Editing a minibinder against a group II intron reverse transcriptase/maturase

The target was a group II intron reverse transcriptase/maturase, or possibly one domain of it.

Target sequence: MPFVLGLIKAMLKAGSFGKGRLFPSERGTPQGGVASPLLSNILLTPFDREMRRKGYQLTRYADDWVITCSSQTEARAAIAAATKILSALGVQLNPQKTRIVHVRFGFEFLGYKIKRGRQLSLPAAKIRSGARSGALYAYPREKSVQRFMDQVRRLTKRCVPLRTRELIGRLNPILRGWGHYYKRSHVRRIFNRLNRWIVRRIWSHRFKRWRNMGWKVLPEARLYGEFGLVNLVQLIPSIASQHAASS

Starting binder sequence: PPRSPRVQRAVDALMEEVSELQEEMENSDNGDATIRRLFDLEFAMIRALALLLEDDDDDDDDRWVVRGKLQ

Structure prediction before any mutation:
């Protein structure tokens, strides 16, 4: 059975068993403005079957999909076929979010950016010959990071009438939801940056224009320990655990 | 072309996550655990897709993706 078919079947099954349970609300879930996954899966089954019948390697989750192609010519044919099939089902592509992309520039899927990483350890001879690292890295797409930051910013405005402990109680579900979604991707650097930024937001809320006092009165260790602020980096699985899961 | 061993291991891991999600959905009323399993499934899809596109036998191969989203 082709790999792509297995993925589509898994996605349809997961949607079918989501009885009355919704994906997490806007508490940092990166799934974006998808209607009910069950409804999308039922409506789009003919699309999946017809694209596969034509020989395309389709990966779809709800209304978000990619087709992997070996040439630009194949990609153009694929998008033309997809447009025609979906039109016959009464469904339109979002022209702003439907693109043909060479893998070297990266693409987005399921709230992740998937892009070729730089490899500093390559031999100089391979670099001069044009050889590059083939590794693709997944990390939160920029729009998801921005939405997450907007949510935190709204809760930490100086006018918000909450004590610091209550503020953290409102923040933590958002931090846990977004952090748990992305924790297995390449996030160590951005989680560190967001951790420091969140702490500065809390200081700004608590101390107003004297927020530089936060370092002395509410240092990070006290916020994570005594106040129970979620530390995004602490959500990241260990390298040994990730290695064992991939072997 | 045949799958590389790395891609096959990623596919196997994905199918295991599917099986675990099915069991969780059938046996549990715990919405948080189910949602966390769904997160893991979605990342397993991302990992498998990334490995498929890497293709250790291709150098700077001309790989293309049609990215689509519905209205």

Every structure and change in binding described here was computed, not measured.

The first trial made the edit Lys69Asn in the binder's strand. With it, the predicted affinity for the target stayed about where it was. Lys69 had formed a backbone hydrogen bond with the target's Asn94 and rested against its Lys97. Asparagine kept both and also touched the target's Asp63. Backbone bonding needs no particular side chain, which may explain the tolerance. The starting sequence remained the working design.

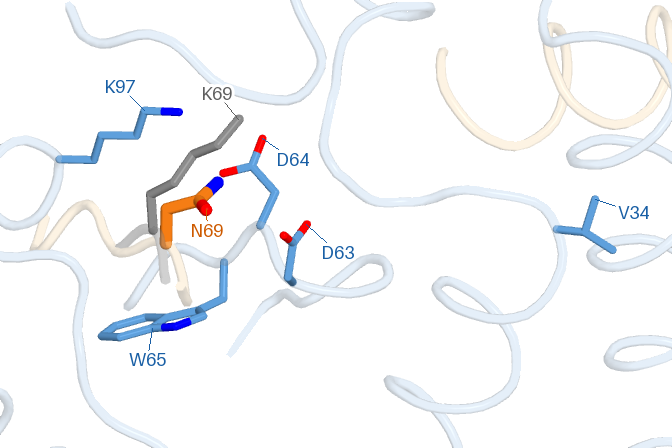
Lys69Asn near the target's Asp63, Asp64, Trp65 and Lys97, with the old side chain in gray, the new one in orange and target residues in blue. In every panel, a dashed line is a polar contact in that particular model; the description keeps to bonds found in a majority of the models.

The second trial combined Glu42Trp, in the binder's second helix, with Gly68Gln in its strand. In the model, the pair left the binder far worse at binding, and it was dropped. Glu42 had hydrogen bonded to the target's Tyr61 and Tyr181, while Gly68 paired with the backbone of its Trp65. The variant could not be placed reliably on the target. Both edits added bulk at the interface, so crowding was plausible, but neither could be blamed alone.

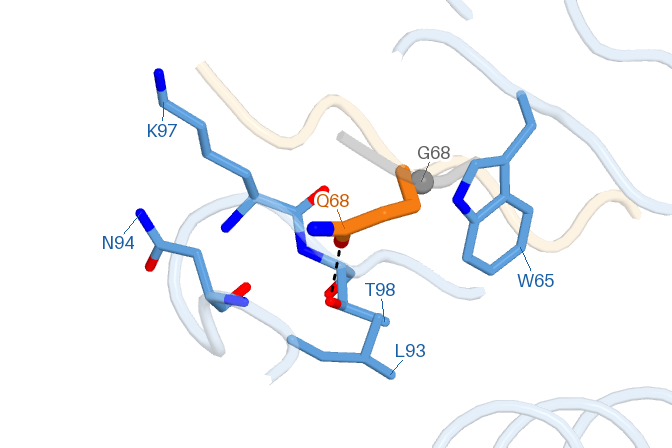
Gly68Gln with the target's Trp65, Leu93, Asn94, Lys97 and Thr98.

Next came Gly31Leu and Phe39Leu. In their presence, predicted binding was greatly diminished, and neither was kept. The binder's Gly31 lay in a loop with no lasting target contact, whereas its Phe39 nestled against the target's Pro24, His180 and Tyr181. No dependable bound structure emerged. Leucine may have been a poor substitute for a flat ring among these cyclic side chains, or losing the flexible glycine may have strained the loop.

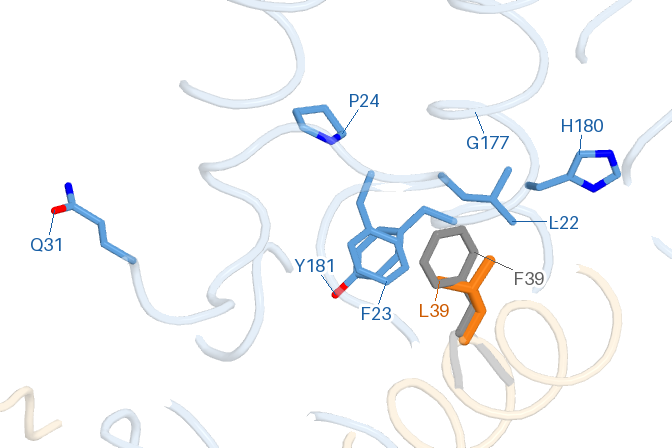
Phe39Leu with target residues including Phe23, Pro24, His180 and Tyr181.

The fourth trial tried Arg9Leu in the binder's first helix. The modelled interaction kept roughly the strength of the working design, and the edit was not adopted. Neither arginine nor leucine held a consistent contact with the target, so the new hydrophobic side chain apparently had nothing to bury itself against.

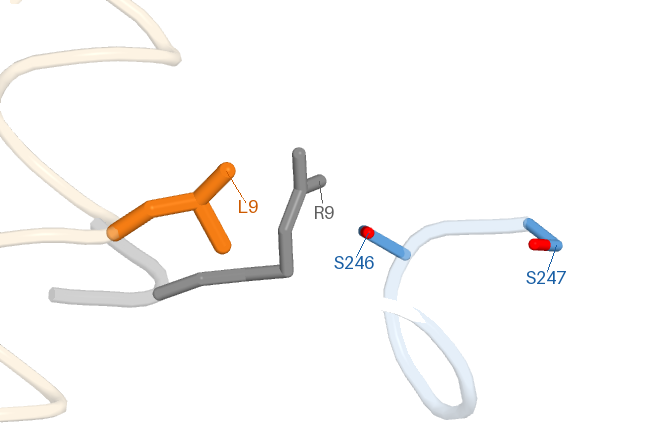
Arg9Leu with the target's Ser246 and Ser247.

Gln71Arg changed the binder's C-terminal residue. In terms of predicted binding, it was neither a gain nor a loss. Glutamine had lain against the target's Gln92, backbone bonded to backbone. Arginine instead made a backbone hydrogen bond to the target's Asn94, and the binder's Met45 picked up the target's Leu110. The tail seemed to have swapped one modest hold for another, and Gln71 stayed.

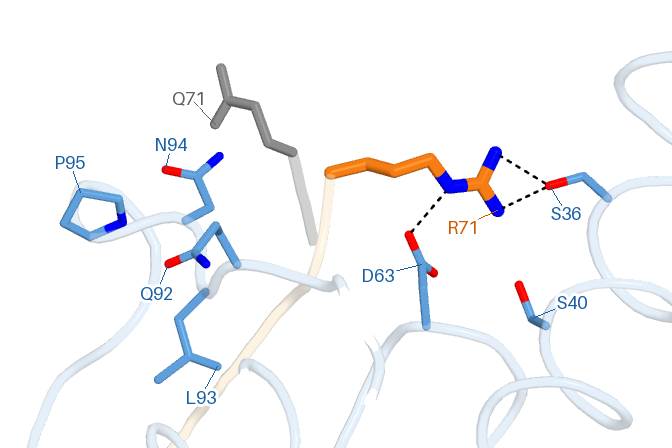
Gln71Arg with target residues including Gln92, Leu93, Asn94 and Pro95.

The sixth trial introduced Glu54Leu in the binder's second helix. Relative to the working design, it weakened the predicted association. Glu54 had touched the target's Ala135 and Leu136 and hydrogen bonded to the backbone of Leu136. Leucine retained only the packing on Leu136, since its side chain cannot accept a hydrogen bond. That loss probably outweighed gains elsewhere, including a salt bridge from the binder's Asp61 to the target's Arg116. Glutamate was retained.

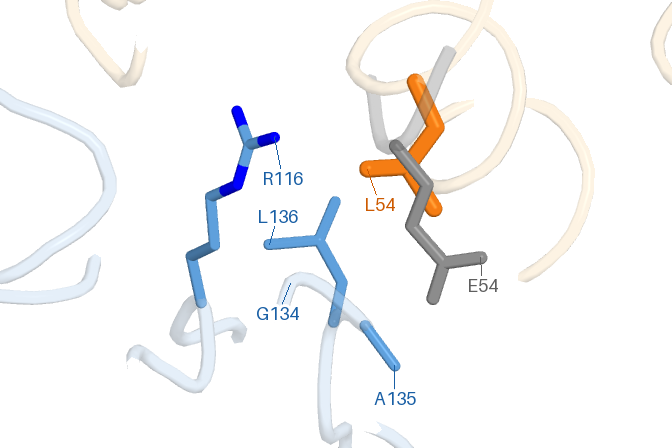
Glu54Leu with the target's Arg116, Gly134, Ala135 and Leu136.

Glu42Ser and Leu53His were then tried together in the same helix. With these edits, the computed affinity fell steeply, and both were discarded. The binder's Leu53 had occupied a largely hydrophobic patch formed by the target's Thr68, Val103, Phe107 and Leu136. The model found no convincing placement for the variant. A polar histidine likely suited that patch poorly, and serine may have been too short to reach the target tyrosines that Glu42 engaged.

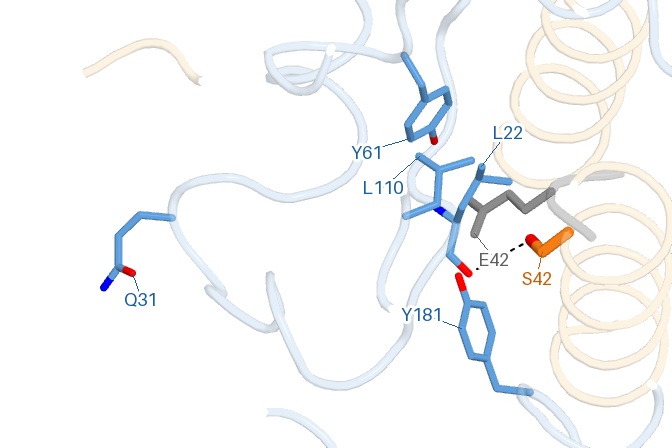
Glu42Ser with target residues including Tyr61, Leu110 and Tyr181.

The eighth trial paired Glu42His with Phe43Arg. In the model, they left the binder worse at binding, and the working design was unchanged. The binder's Phe43 had leaned on the target's Tyr112, Arg184 and Ser185. The new arrangement was too uncertain to read contacts from. An arginine near the target's Arg184 could have brought charge repulsion, though its effect could not be separated from that of the histidine.

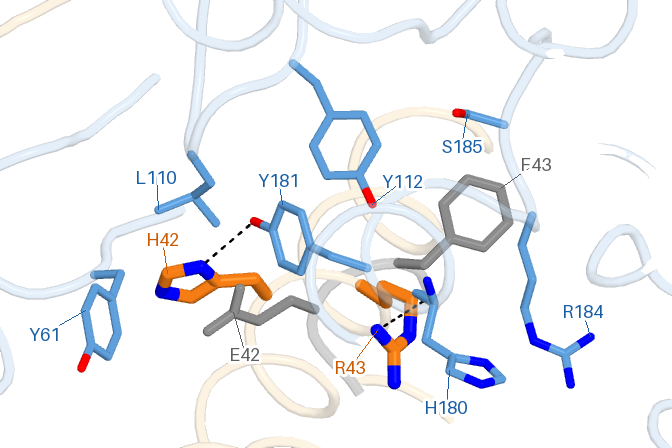
Glu42His and Phe43Arg with target residues including Tyr61, Tyr112, Tyr181 and Arg184.

The ninth trial combined Leu21Lys in the binder's first helix with Arg63Glu just before its strand. In their presence, predicted binding was diminished, so neither went forward. Leu21 had touched the target's Ala14, a contact that lysine lost. Glu63 preserved the packing and backbone bond with the target's Val103 and added a salt bridge to its Arg116. The binder also shifted, and its Glu42 no longer packed against the target's Tyr181. A favorable new charge pair was evidently no guarantee of a better interface.

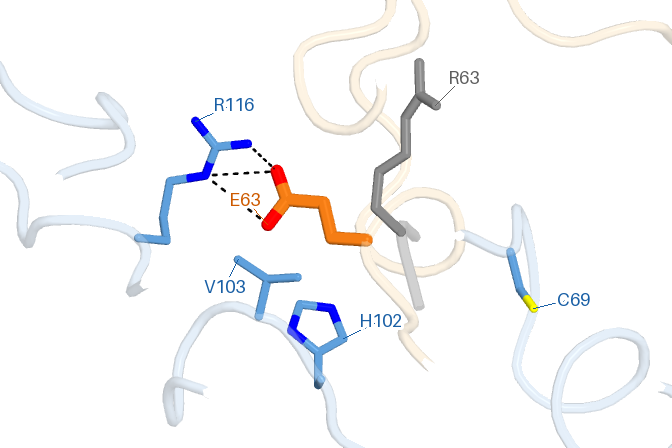
Arg63Glu with the target's Cys69, His102, Val103 and Arg116.

Leu38Ile and Phe39Leu followed, side by side in the binder's second helix. The variant's predicted interaction lost a great deal of strength, and it was set aside. Leu38 had rested on the target's Tyr61, but the variant had no trustworthy bound structure for comparison. Phe39Leu had now appeared in two large losses, which suggested that the ring mattered, although it had a companion edit each time.

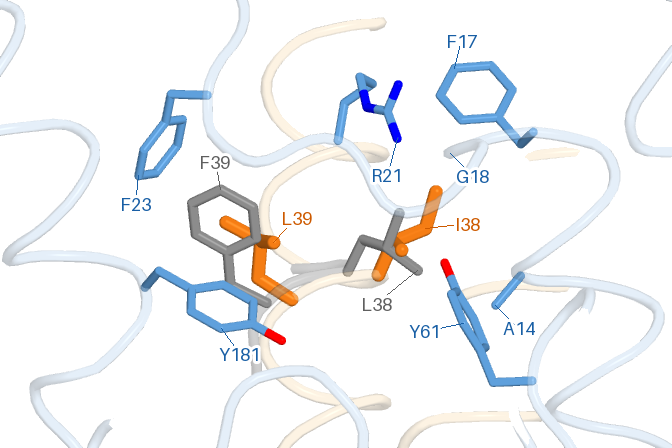
Leu38Ile and Phe39Leu with target residues including Phe23, Tyr61 and Tyr181.

The eleventh trial made Val18Ala in the binder's first helix and Ala50Ile in its second. In terms of predicted binding, this was an improvement, and the variant became the working design. Val18 had only grazed the target's Ala10, and alanine had no regular partner in this structure. Ala50 had scarcely reached the target's Ile114 and Leu136, whereas the larger isoleucine settled against Leu136. The binder also moved, its Asp12 forming a salt bridge with the target's Arg52. Fuller hydrophobic packing was a reasonable explanation, but the smaller residue at 18 might equally have eased the repositioning.

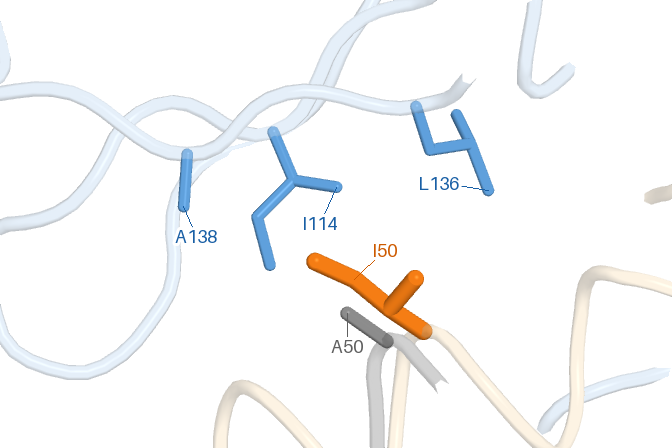
Ala50Ile with the target's Ile114, Leu136 and Ala138.

On that new background, Glu42Tyr and Lys69Arg were tried together. They did not appreciably alter the predicted association, and neither was kept. The binder's Tyr42 still packed against the target's Tyr61 and Tyr181 but lacked glutamate's hydrogen bonds. Arg69 gained a salt bridge with the target's Asp63 while sitting close to its like-charged Lys97. Gains and losses may have cancelled. Still, position 42 could clearly house a ring in this model, so bulk alone was a doubtful explanation for the earlier losses there.

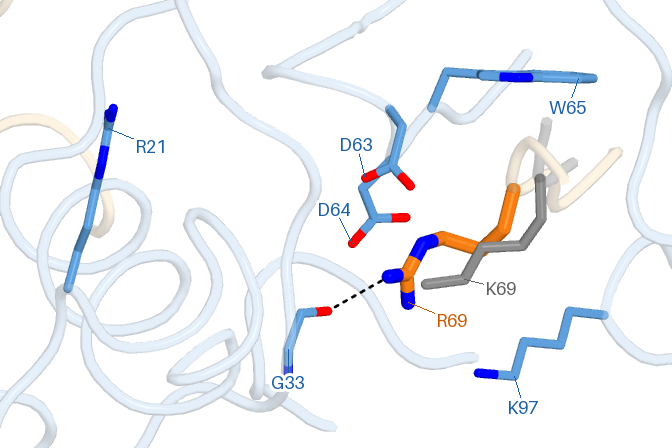
Lys69Arg with target residues including Asp63, Asp64, Trp65 and Lys97.

The thirteenth trial made the single edit Arg67Val in the binder's strand. With it, the predicted affinity rose, and it joined the working design. Arg67 had formed a salt bridge with the target's Asp64 and hydrogen bonds to the backbone of its Trp65 and Glu108. Valine gave these up, keeping the backbone bond to the target's Arg99 and the packing on its Phe107. Meanwhile the binder's Lys69 gained a salt bridge with the target's Asp63. Valine favors strand geometry and suits an aromatic neighbor, which may have been worth more than the polar contacts of a long, flexible arginine.

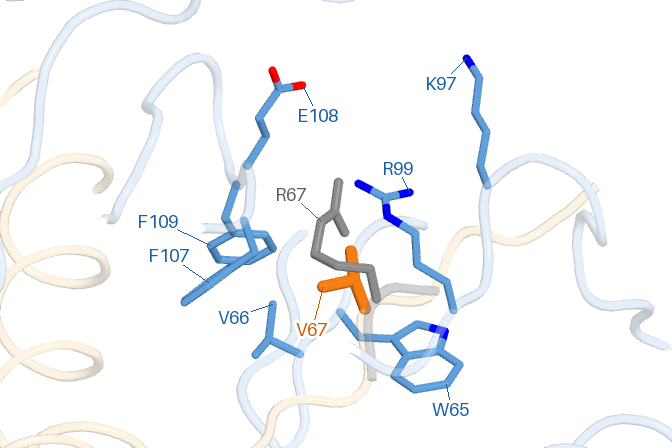
Arg67Val with target residues including Val66, Arg99, Phe107 and Glu108.

Leu51Asn came next, in the binder's second helix. In the model, it left the binder no better or worse at binding, and leucine stayed. Neither side chain had a stable target partner, and only a few contacts changed elsewhere. Like position 9, this one seemed to lie outside the interface.

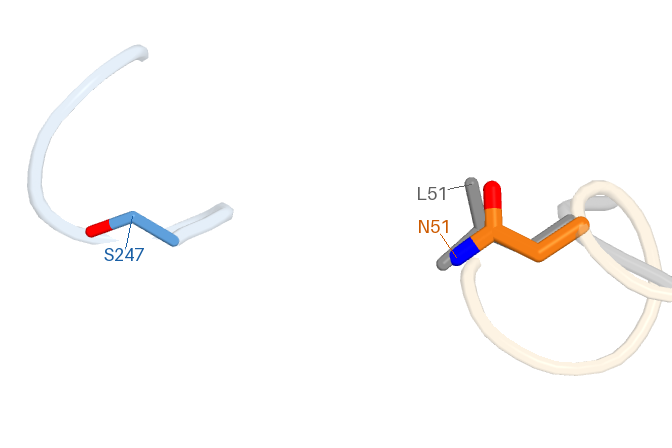
Leu51Asn with the target's Ser247.

The fifteenth trial joined Gly68Arg to Leu70Ala near the binder's C terminus. In their presence, predicted binding was reduced, and both were rejected. Arg68 kept the backbone bond to the target's Trp65, packed against that residue and formed a salt bridge with its Asp63. Leu70 had reached the target's Leu44, Leu86 and Val91, and alanine lost all of them. Emptying that hydrophobic pocket was a likely cost, though the arginine may have contributed, and the binder's first helix also lost contacts.

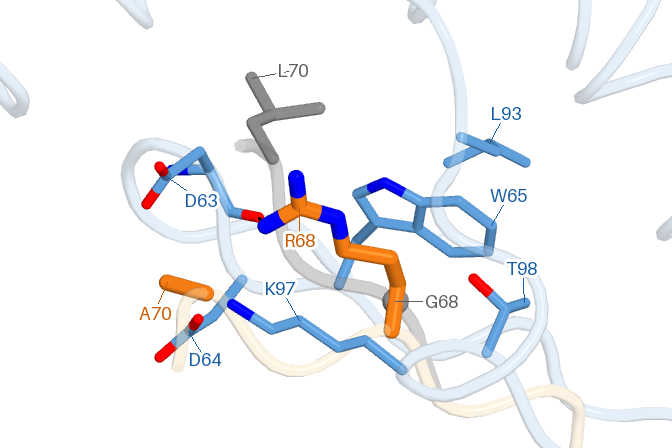
Gly68Arg and Leu70Ala, with the old binder laid onto the new pose, near the target's Asp63, Asp64, Trp65 and Lys97.

Gly68Arg was then paired with Arg36Tyr in the binder's second helix. The modelled interaction lost much of its strength against the working design, which was kept. Arg36 had merely brushed the target's Phe3, while tyrosine lay against its His180. Arg68 again bonded and packed with the target's Trp65, this time without the salt bridge. These local contacts did not explain so large a drop. Farther away, the binder's Gln8, Met15 and Ser19 again lost their packing on the target's Arg52, Asp48 and Asn41, hinting that a large residue at 68 disturbed the overall fit.

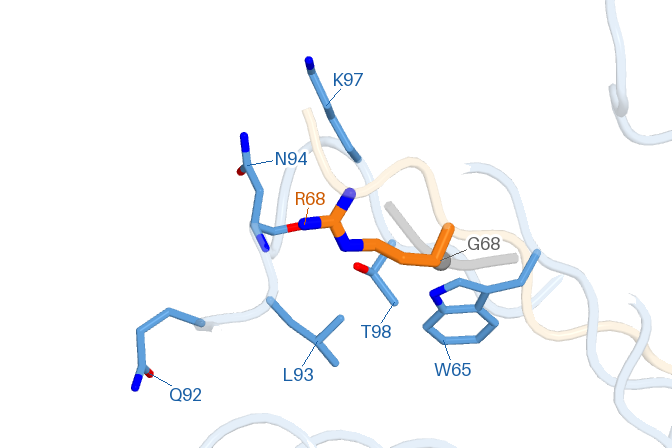
Gly68Arg with target residues including Trp65, Asn94, Lys97 and Thr98.

The seventeenth trial combined Met15Ile in the binder's first helix with Gln71Ala. In terms of predicted binding, this was a large step backward, and it was not carried forward. Ala71 preserved glutamine's contacts with the target's Gln92. Met15, however, had reached the target's Asp48 and Thr59, and isoleucine reached neither. The binder shifted and lost the salt bridge from its Asp12 to the target's Arg52. The shorter, branched side chain at 15 was the likelier cause, though it was not tested alone.

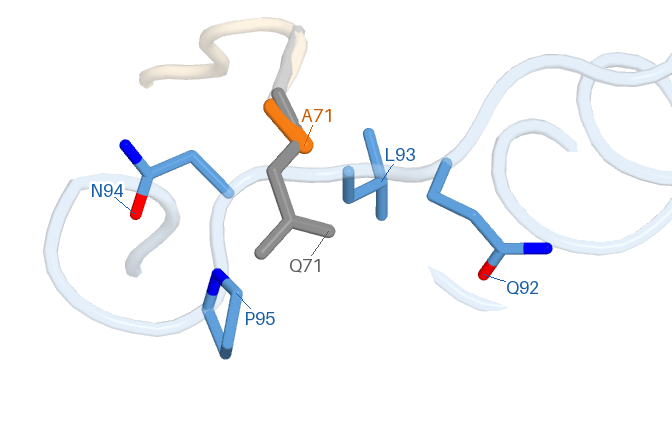
Gln71Ala with the target's Gln92, Leu93, Asn94 and Pro95.

The best design overall came from the thirteenth trial and carried Val18Ala, Ala50Ile and Arg67Val. It was predicted to bind far better than the starting binder, with a confidently modelled interface.

Final binder sequence: PPRSPRVQRAVDALMEEASELQEEMENSDNGDATIRRLFDLEFAMIRALILLLEDDDDDDDDRWVVVGKLQ

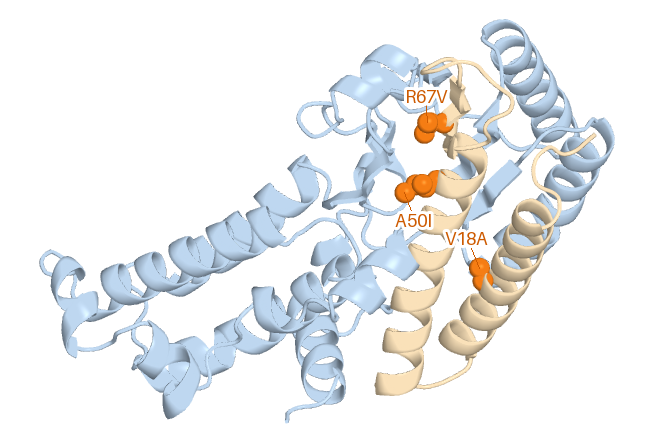
The whole final complex, with the target in pale blue, the binder in pale orange and the side chains that differ from the start as orange spheres.

The predictions favored a binder whose strand, residues 64 to 69, paired with the target's backbone. Along it, they preferred valine to arginine at 67, beside the target's Phe107. They also favored keeping glycine at 68 and, just beyond the strand, a leucine at 70 to reach the target's Leu44, Leu86 and Val91.

On the binder's second helix, the favored pattern was aromatic rings at 39 and 43, against the target's Tyr181 and Tyr112, and hydrophobic side chains at 50 and 53 around its Leu136. Glutamate at 54 supplied a hydrogen bond to that leucine's backbone. Position 42 suited glutamate beside the target's Tyr61 and Tyr181, with tyrosine tolerated in one pairing. On the first helix, the best model had alanine at 18, a long methionine at 15, and Asp12 facing the target's Arg52.

The predictions argued against removing the hydrogen bond at 54 and, less certainly because those edits came in pairs, against enlarging 68, shortening 15 or 70, or replacing the ring at 39. Edits at 9 and 51 offered nothing, and extra salt bridges were an unreliable guide to better computed binding.